The surface covered by the binder ran from the edge of a β-strand, across a hydrophobic patch, to a helix rich in acidic side chains. It belonged to a type II toxin-antitoxin system RelE/ParE family toxin from Gammaproteobacteria, possibly one domain of the full protein. The binder was a nanobody of 120 residues, numbered here sequentially along the chain. All structures and binding outcomes were computed, and none was measured.

Target: MCAEKTEQQEVDVYMSRRFEKYFDSLTEPEQKEVDEQIELIMDNPEIGEKKKGDLDFLRVHKFRMNNQQYLLAYSWVEQKVKIYLLSMGSHENFYDDQKRHRKADLRLIS

Starting nanobody: QVQLQESGGGLVQPGGSLRLSCAASGSDLSNYVFGWYRQDPGKGRELVALIYSSGGKAYAGSVKGRFTISRDNAKNTVYLEMSSLKPEDTAVYYCNARDARSVEEDDSFWGQGTQVTVSS

A model of the two together, with the target as the first chain:
Amino acid sequence: MCAEKTEQQEVDVYMSRRFEKYFDSLTEPEQKEVDEQIELIMDNPEIGEKKKGDLDFLRVHKFRMNNQQYLLAYSWVEQKVKIYLLSMGSHENFYDDQKRHRKADLRLIS
Amino acid sequence: QVQLQESGGGLVQPGGSLRLSCAASGSDLSNYVFGWYRQDPGKGRELVALIYSSGGKAYAGSVKGRFTISRDNAKNTVYLEMSSLKPEDTAVYYCNARDARSVEEDDSFWGQGTQVTVSS
Repeated sequence: MCAEKTEQQEVDVYMSRRFEKYFDSLTEPEQKEVDEQIELIMDNPEIGEKKKGDLDFLRVHKFRMNNQQYLLAYSWVEQKVKIYLLSMGSHENFYDDQKRHRKADLRLIS
Repeated sequence: QVQLQESGGGLVQPGGSLRLSCAASGSDLSNYVFGWYRQDPGKGRELVALIYSSGGKAYAGSVKGRFTISRDNAKNTVYLEMSSLKPEDTAVYYCNARDARSVEEDDSFWGQGTQVTVSS
């Protein structure tokens, strides 16, 4: 019986070390909120705004938590069916920080 | 109340494999996010893998390609299959469960841990 119903391929998610450290530093309620946002990204990997230029491997998903806007930078590597969670933060220097980690991130997602 | 019991740890040689189990008891756990964390002596606890209620899985980069998390909702058990083990994987491994539907801080539960030692 085959429906082509490949229901949907499961997407694997991998975390950079800096994402892991940020996540581990959050309170448990904050971790629950971030888990929900990760699930949204898994359900629709293109939900984040795709960036251009030096950061064109990134998408950024914005959400609110604790009355602040947070940014979650990730890469959707469609050929591998993998999402790489790269960084999270709430400060205006966020994109400069991603530029500083560009080489390491490109190595991780390759 | 949710109670978690890890098992399956032990001593293994580098390159070896182990399967950890986390048996959960309590009410309906189908909406819980389960995770494996590990802790070296003198260090903080670090995330290893998560499995969401949807079946989605997330892994720390350090275990990419070597560890696999899975769950069996009928048995209320979460597994961590570990392969290609390295001495740096030596740690106490803890199972964690969080109710994704709840916003209360005290809805997270931990097991007591199981020791994994990778040494020749």

Each design was compared with the parent sequence, meaning the best one found up to that point. All swaps were made in the binder.

## Design 1: position 33

The first swap was Val33 to Thr, in CDR1, where valine only grazed the target's Asp35. Predicted binding was stronger, and this became the parent sequence. Threonine made the same marginal contact, so the contacts did not explain the gain.

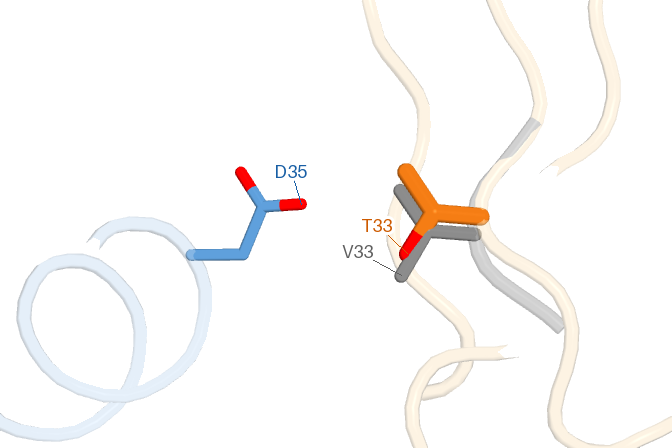
Val33 to Thr near the target's Asp35, with the old side chain gray, the new one orange and target residues blue. The close-ups each come from a single predicted structure, whose polar contacts are dashed; the text counts only contacts that most of the models share.

## Design 2: position 52

Tyr52 to Phe altered a CDR2 residue that hydrogen-bonded to the target's Asp35 and lay against Asp35, Ile38, Glu39 and Met42. Predicted affinity was essentially unchanged, and the parent was kept. Phenylalanine lost the hydrogen bond but retained the packing, suggesting that the ring mattered more than its hydroxyl.

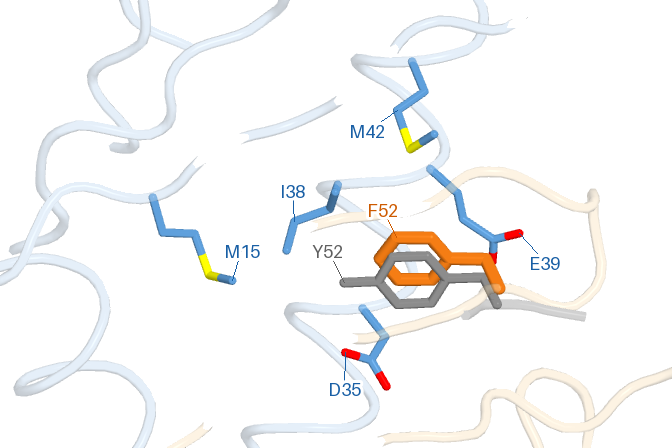
Tyr52 to Phe, with the target's Asp35, Ile38, Glu39 and Met42.

## Design 3: positions 57, 98 and 99

This design combined Lys57 to Leu, Arg98 to Gln and Asp99 to Tyr. Lys57 paired its backbone with the target's Val13. In CDR3, Arg98 formed a salt bridge with the target's Asp35, hydrogen-bonded to Gln31 and rested on Lys32, which Asp99 brushed.

Computed binding went down sharply, and no reliable complex emerged. Losing the positive charge opposite Asp35 was a plausible cause, though any of the swaps could have contributed.

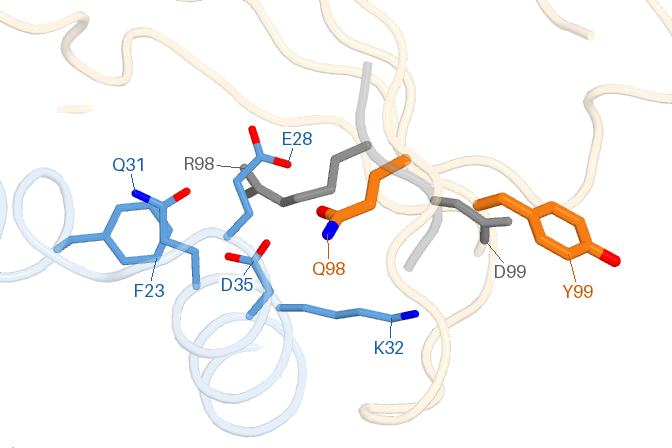
Arg98 to Gln and Asp99 to Tyr, with the target's Gln31, Lys32 and Asp35.

## Design 4: positions 54 and 108

Ser54 to Asn was paired with Ser108 to Thr. Ser54 hydrogen-bonded to the target's Glu39, and Ser108 to its Glu28. The design came out far behind in the prediction, without a dependable binding geometry. Both replacements were polar but larger, so one or both may have fitted poorly beside these carboxylates.

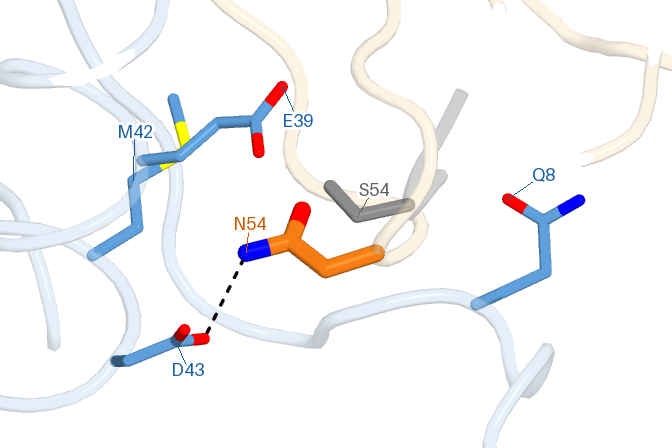
Ser54 to Asn, with the target's Glu39, Met42 and Asp43.

## Design 5: positions 52 and 99

Tyr52 to Phe returned, now with Asp99 to Glu. The tyrosine lay on the target's helix and bonded to Asp35, while the aspartate hardly reached the target's Lys32. Predicted affinity increased, and both swaps entered the parent sequence.

Phe52 kept the ring's packing, and Glu99 gained a hydrogen bond to Lys32 involving the backbone, although the binder's Lys64 lost its bond to the target's Leu108. Since Phe52 alone had been neutral, the longer acid at position 99 probably made the difference.

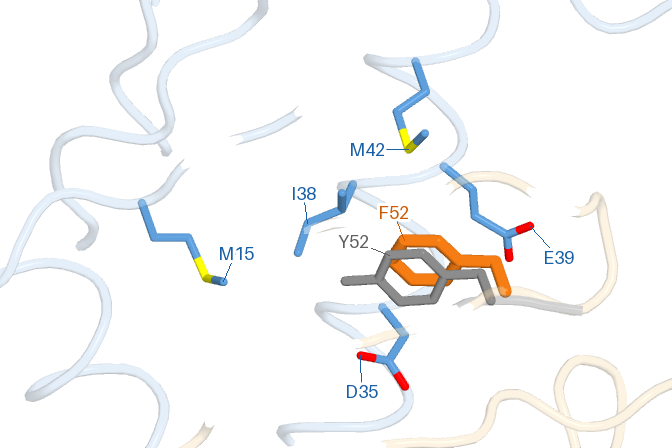
Tyr52 to Phe, with the target's Asp35, Ile38, Glu39 and Met42.

## Design 6: positions 53 and 100

The next swaps were Ser53 to Asn and Ala100 to Leu. Ser53 sat at the fringe of the target's Glu39, and Ala100 at that of Glu36. Predicted binding was much weaker, so the parent stayed. Asn53 remained marginal, and Leu100 skimmed the target's Lys32, Glu36 and Glu39 without settling on any. These faint contacts did not account for so large a loss.

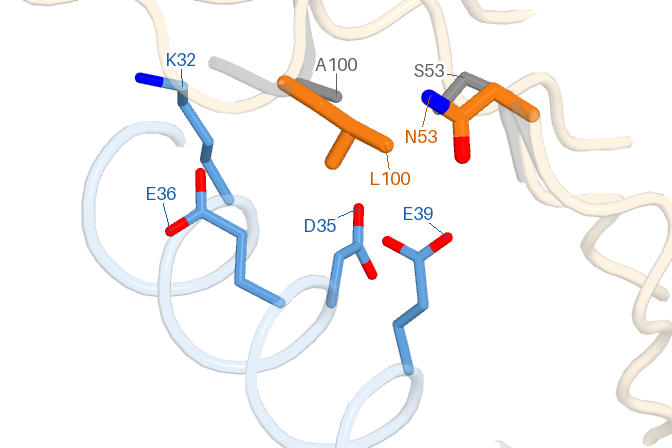
Ala100 to Leu and Ser53 to Asn, with the target's Lys32, Glu36 and Glu39.

## Design 7: positions 33, 53 and 100

Ser53 to Asn and Ala100 to Leu were repeated alongside Thr33 to Val. The old residues only lightly touched the target's Glu39, Glu36 and Asp35, respectively. Computed binding went up greatly, and all three swaps were carried forward.

Val33 now packed against Asp35, while Phe52 ceased to. Leu100 settled on Glu36, and Asn53 had no stable contact. Elsewhere, the binder's Arg101 gained a salt bridge to the target's Glu39, Arg98 a hydrogen bond to Gln31, and Ser62 a backbone hydrogen bond to Glu20.

Only position 33 distinguished this design from the previous one. Valine apparently let the altered loops seat together, even though threonine had been preferred in the starting sequence. The value of a swap can depend on its neighbors.

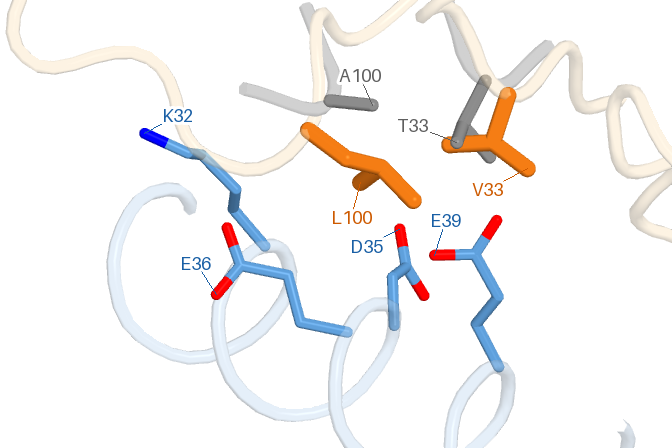
Ala100 to Leu and Thr33 to Val, with the target's Asp35, Glu36 and Glu39.

## Design 8: positions 58, 59 and 100

Ala58 to Gly, Tyr59 to Arg and Leu100 to Val were made together. Ala58 rested on the target's Val13, and Leu100 on Glu36. Tyr59 lay against the target's Tyr14 and paired its backbone with Val13 and Met15.

Predicted affinity was far lower, and the binder could not be placed with confidence. Glycine tends to destabilize strands and may have loosened the pairing, but the other swaps were equally suspect.

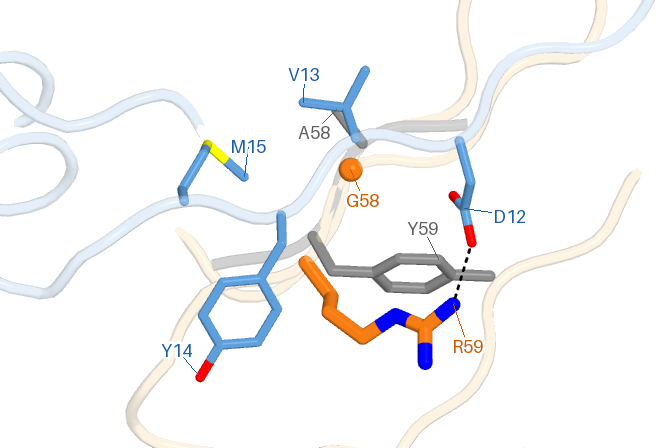
Tyr59 to Arg and Ala58 to Gly, with the target's Val13, Tyr14 and Met15.

## Design 9: positions 52 and 100

Phe52 to Tyr accompanied Leu100 to Ile. The phenylalanine covered the target's Ile38, Glu39 and Met42, and the leucine contacted Glu36. Predicted affinity decreased steeply.

Tyr52 regained its bond to Asp35, and Ile100 still met Glu36, but the binder's Arg101 lost its salt bridge and Ser62 its bond to the target's Glu20. Isoleucine branches closer to the backbone and may have shifted CDR3, although the hydroxyl could also have been unwelcome in this parent.

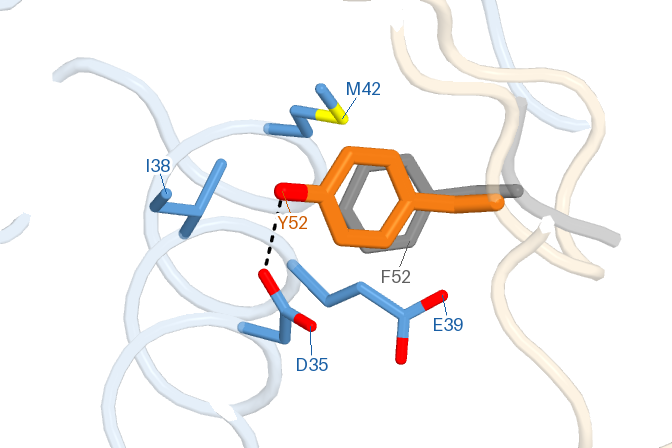
Phe52 to Tyr, with the target's Asp35, Ile38, Glu39 and Met42.

## Design 10: positions 52 and 100

Phe52 to His and Leu100 to Phe changed the same contacts, on the target's Ile38, Glu39 and Met42 and on its Glu36. This pair came out well behind in the prediction, with no trustworthy complex. Polar histidine may have suited the hydrophobic patch poorly, or a ring may have crowded position 100.

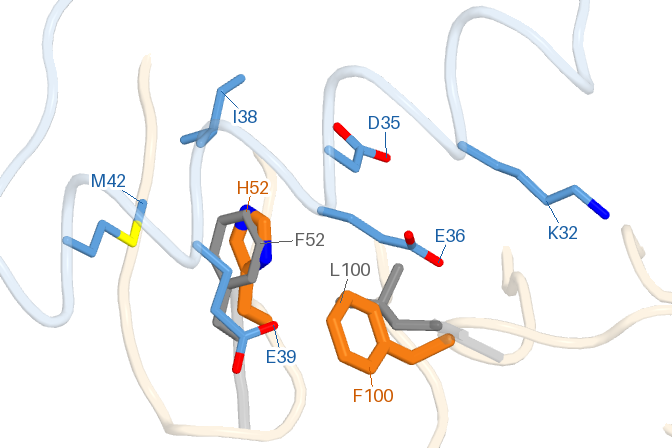
Phe52 to His and Leu100 to Phe, with the target's Glu36, Ile38, Glu39 and Met42.

## Design 11: position 101

Arg101 to Ser was tested alone. The arginine formed a salt bridge with the target's Glu39, lay along Glu36 and made a backbone hydrogen bond to it. Computed binding went down by a wide margin.

Of these contacts, serine kept only the backbone bond. The binder's Glu104 gained a bond to the target's Lys32, but Asp107 stopped packing there and Ser62 lost its bond to Glu20. A long, positive side chain seemed important opposite the paired glutamates.

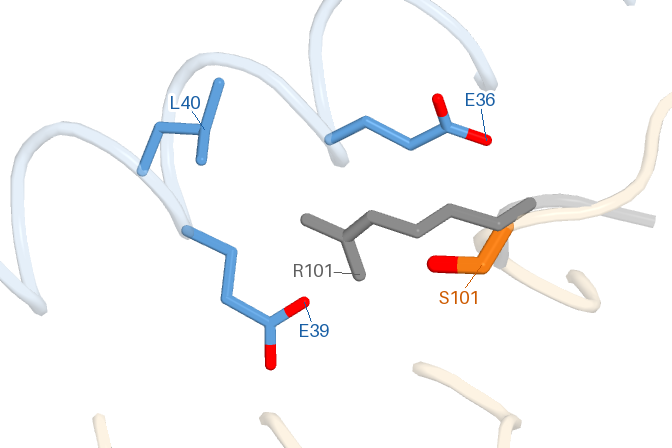
Arg101 to Ser, with the target's Glu36, Glu39 and Leu40.

## Design 12: positions 55, 57 and 101

This design joined Gly55 to Lys, Lys57 to Ile and Arg101 to Val. Gly55 grazed the target's Glu10, while Lys57 formed a salt bridge with it and paired with the Val13 backbone. Arg101 engaged the target's Glu36 and Glu39.

Predicted binding was far weaker, and the binder's placement was uncertain. Removing Arg101 might have been enough, as in the previous design, and losing the charge at position 57 may have added to it.

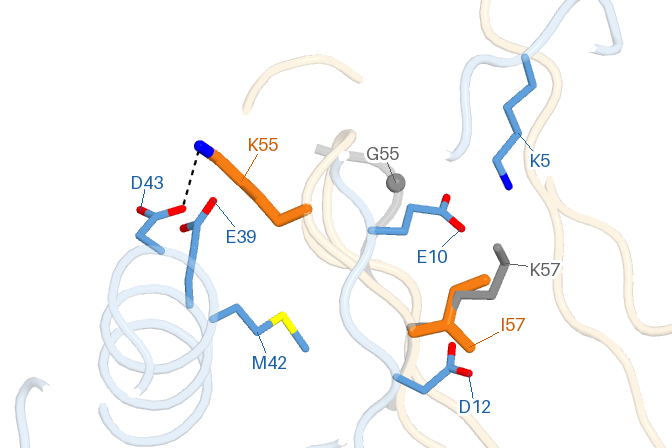
Lys57 to Ile and Gly55 to Lys, with the target's Glu10 and Asp12.

## Design 13: position 99

Glu99 to Gly removed a side chain that, in this parent, scarcely touched the target's Lys32. Predicted affinity was lower. Glycine made a backbone hydrogen bond to Lys32, but the binder's Ser102 lost its own, and Arg101 no longer packed on the target's Glu36. Glutamate may have served mainly to hold the loop in shape.

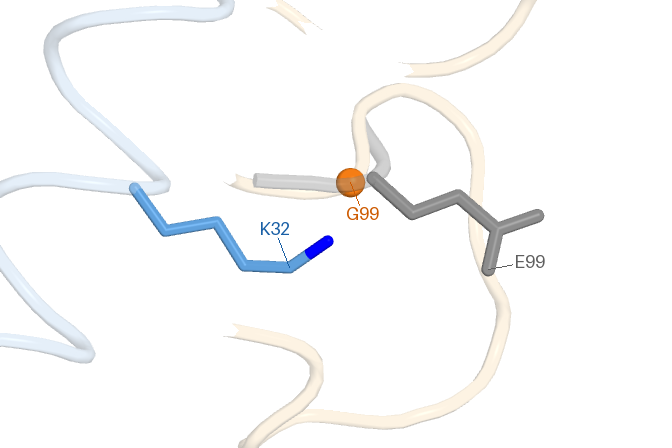
Glu99 to Gly, with the target's Lys32.

## Design 14: positions 52, 98 and 100

The swaps were Phe52 to Leu, Arg98 to Gln and Leu100 to Arg. Phe52 lay over the target's Ile38, Glu39 and Met42, Arg98 engaged Gln31, Lys32 and Asp35, and Leu100 met Glu36. Computed binding went down heavily, leaving no credible arrangement. As in Design 3, losing Arg98 was a possible cause but was not isolated, and a new arginine nearby did not compensate.

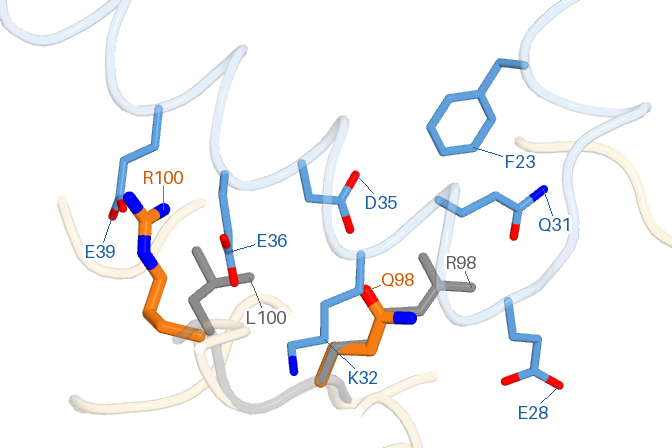
Leu100 to Arg and Arg98 to Gln, laid onto the parent's pose, with the target's Gln31, Lys32, Asp35 and Glu36.

## Design 15: positions 54 and 102

Ser54 to Pro was combined with Ser102 to Asn. Ser54 now had no lasting target contact, and Ser102 made a backbone hydrogen bond to the target's Lys32. Predicted binding stayed about level, and the parent was retained.

Pro54 also stayed clear of the target, and Asn102 preserved the bond. The binder's Asp107 lost its salt bridge and packing with Lys32, perhaps offset by Glu105 bonding there and Phe52 regaining the target's Asp35.

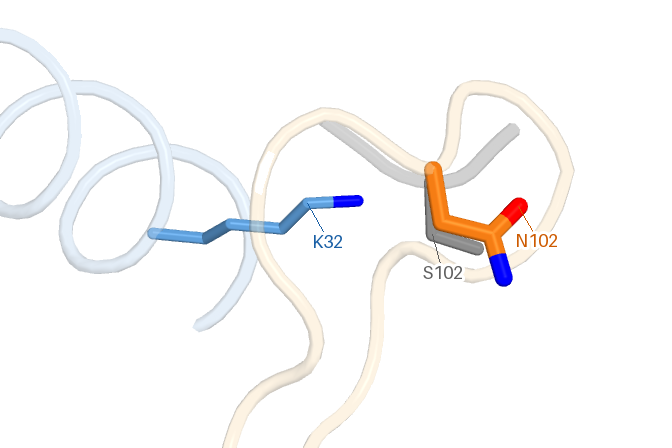
Ser102 to Asn, with the target's Lys32.

## Design 16: positions 33 and 59

Val33 to Ala was made with Tyr59 to Arg. Valine packed against the target's Asp35, while tyrosine lay on Tyr14 and paired with the Val13 and Met15 backbone. Predicted affinity decreased greatly.

Arg59 kept those contacts, but Ala33 no longer reached the target. The binder's Ser62 lost its bond to the target's Glu20, and Arg101 its packing on Glu36. This fitted a supporting role for Val33, although Arg59 could have shared the blame.

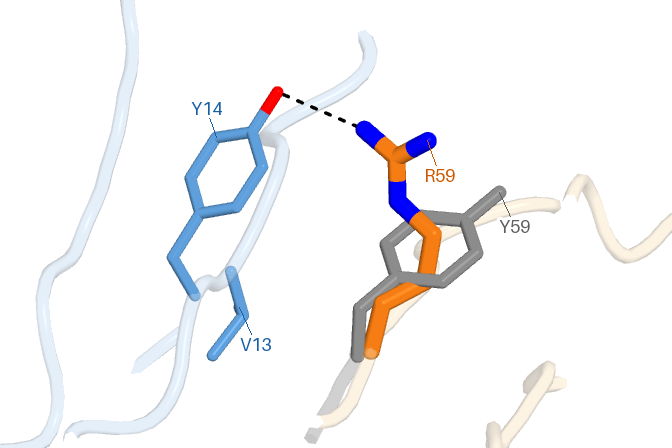
Tyr59 to Arg, with the target's Val13 and Tyr14.

## The resulting binder and its target

Design 7 was the best overall, with much stronger predicted binding than the start and a confidently modelled interface. It carried Tyr52 to Phe, Ser53 to Asn, Asp99 to Glu and Ala100 to Leu, with position 33 back at valine.

Final nanobody: QVQLQESGGGLVQPGGSLRLSCAASGSDLSNYVFGWYRQDPGKGRELVALIFNSGGKAYAGSVKGRFTISRDNAKNTVYLEMSSLKPEDTAVYYCNARELRSVEEDDSFWGQGTQVTVSS

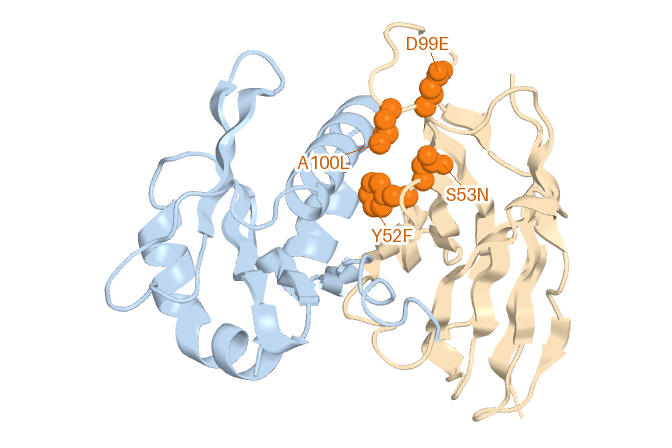
The final complex, with the target pale blue, the binder pale orange and side chains differing from the start as orange spheres.

The predictions favored a binder that paired its backbone, at Lys57, Tyr59 and Gly61, with the target's Val13 and Met15. Around this strand, the binder's Leu47 covered the target's Met15 and Phe23, and an aromatic ring at position 52 covered Ile38 and Met42. The binder's Ser108 and Trp110 hydrogen-bonded to the target's Glu28.

Along the acidic helix, the predictions favored long, positive side chains: Arg101 opposite the target's Glu39 and, on less direct evidence, Arg98 opposite Asp35. Leu100 on the target's Glu36 was favored when accompanied by Val33, and glutamate was the preferred residue at position 99. Positions 54 and 102 tolerated proline and asparagine together.

The changes to avoid were removing either arginine, placing glycine at position 99, and combining Thr33 with Asn53 and Leu100. Replacing Lys57, Tyr59 or Leu100 also accompanied large predicted losses, though always alongside other swaps.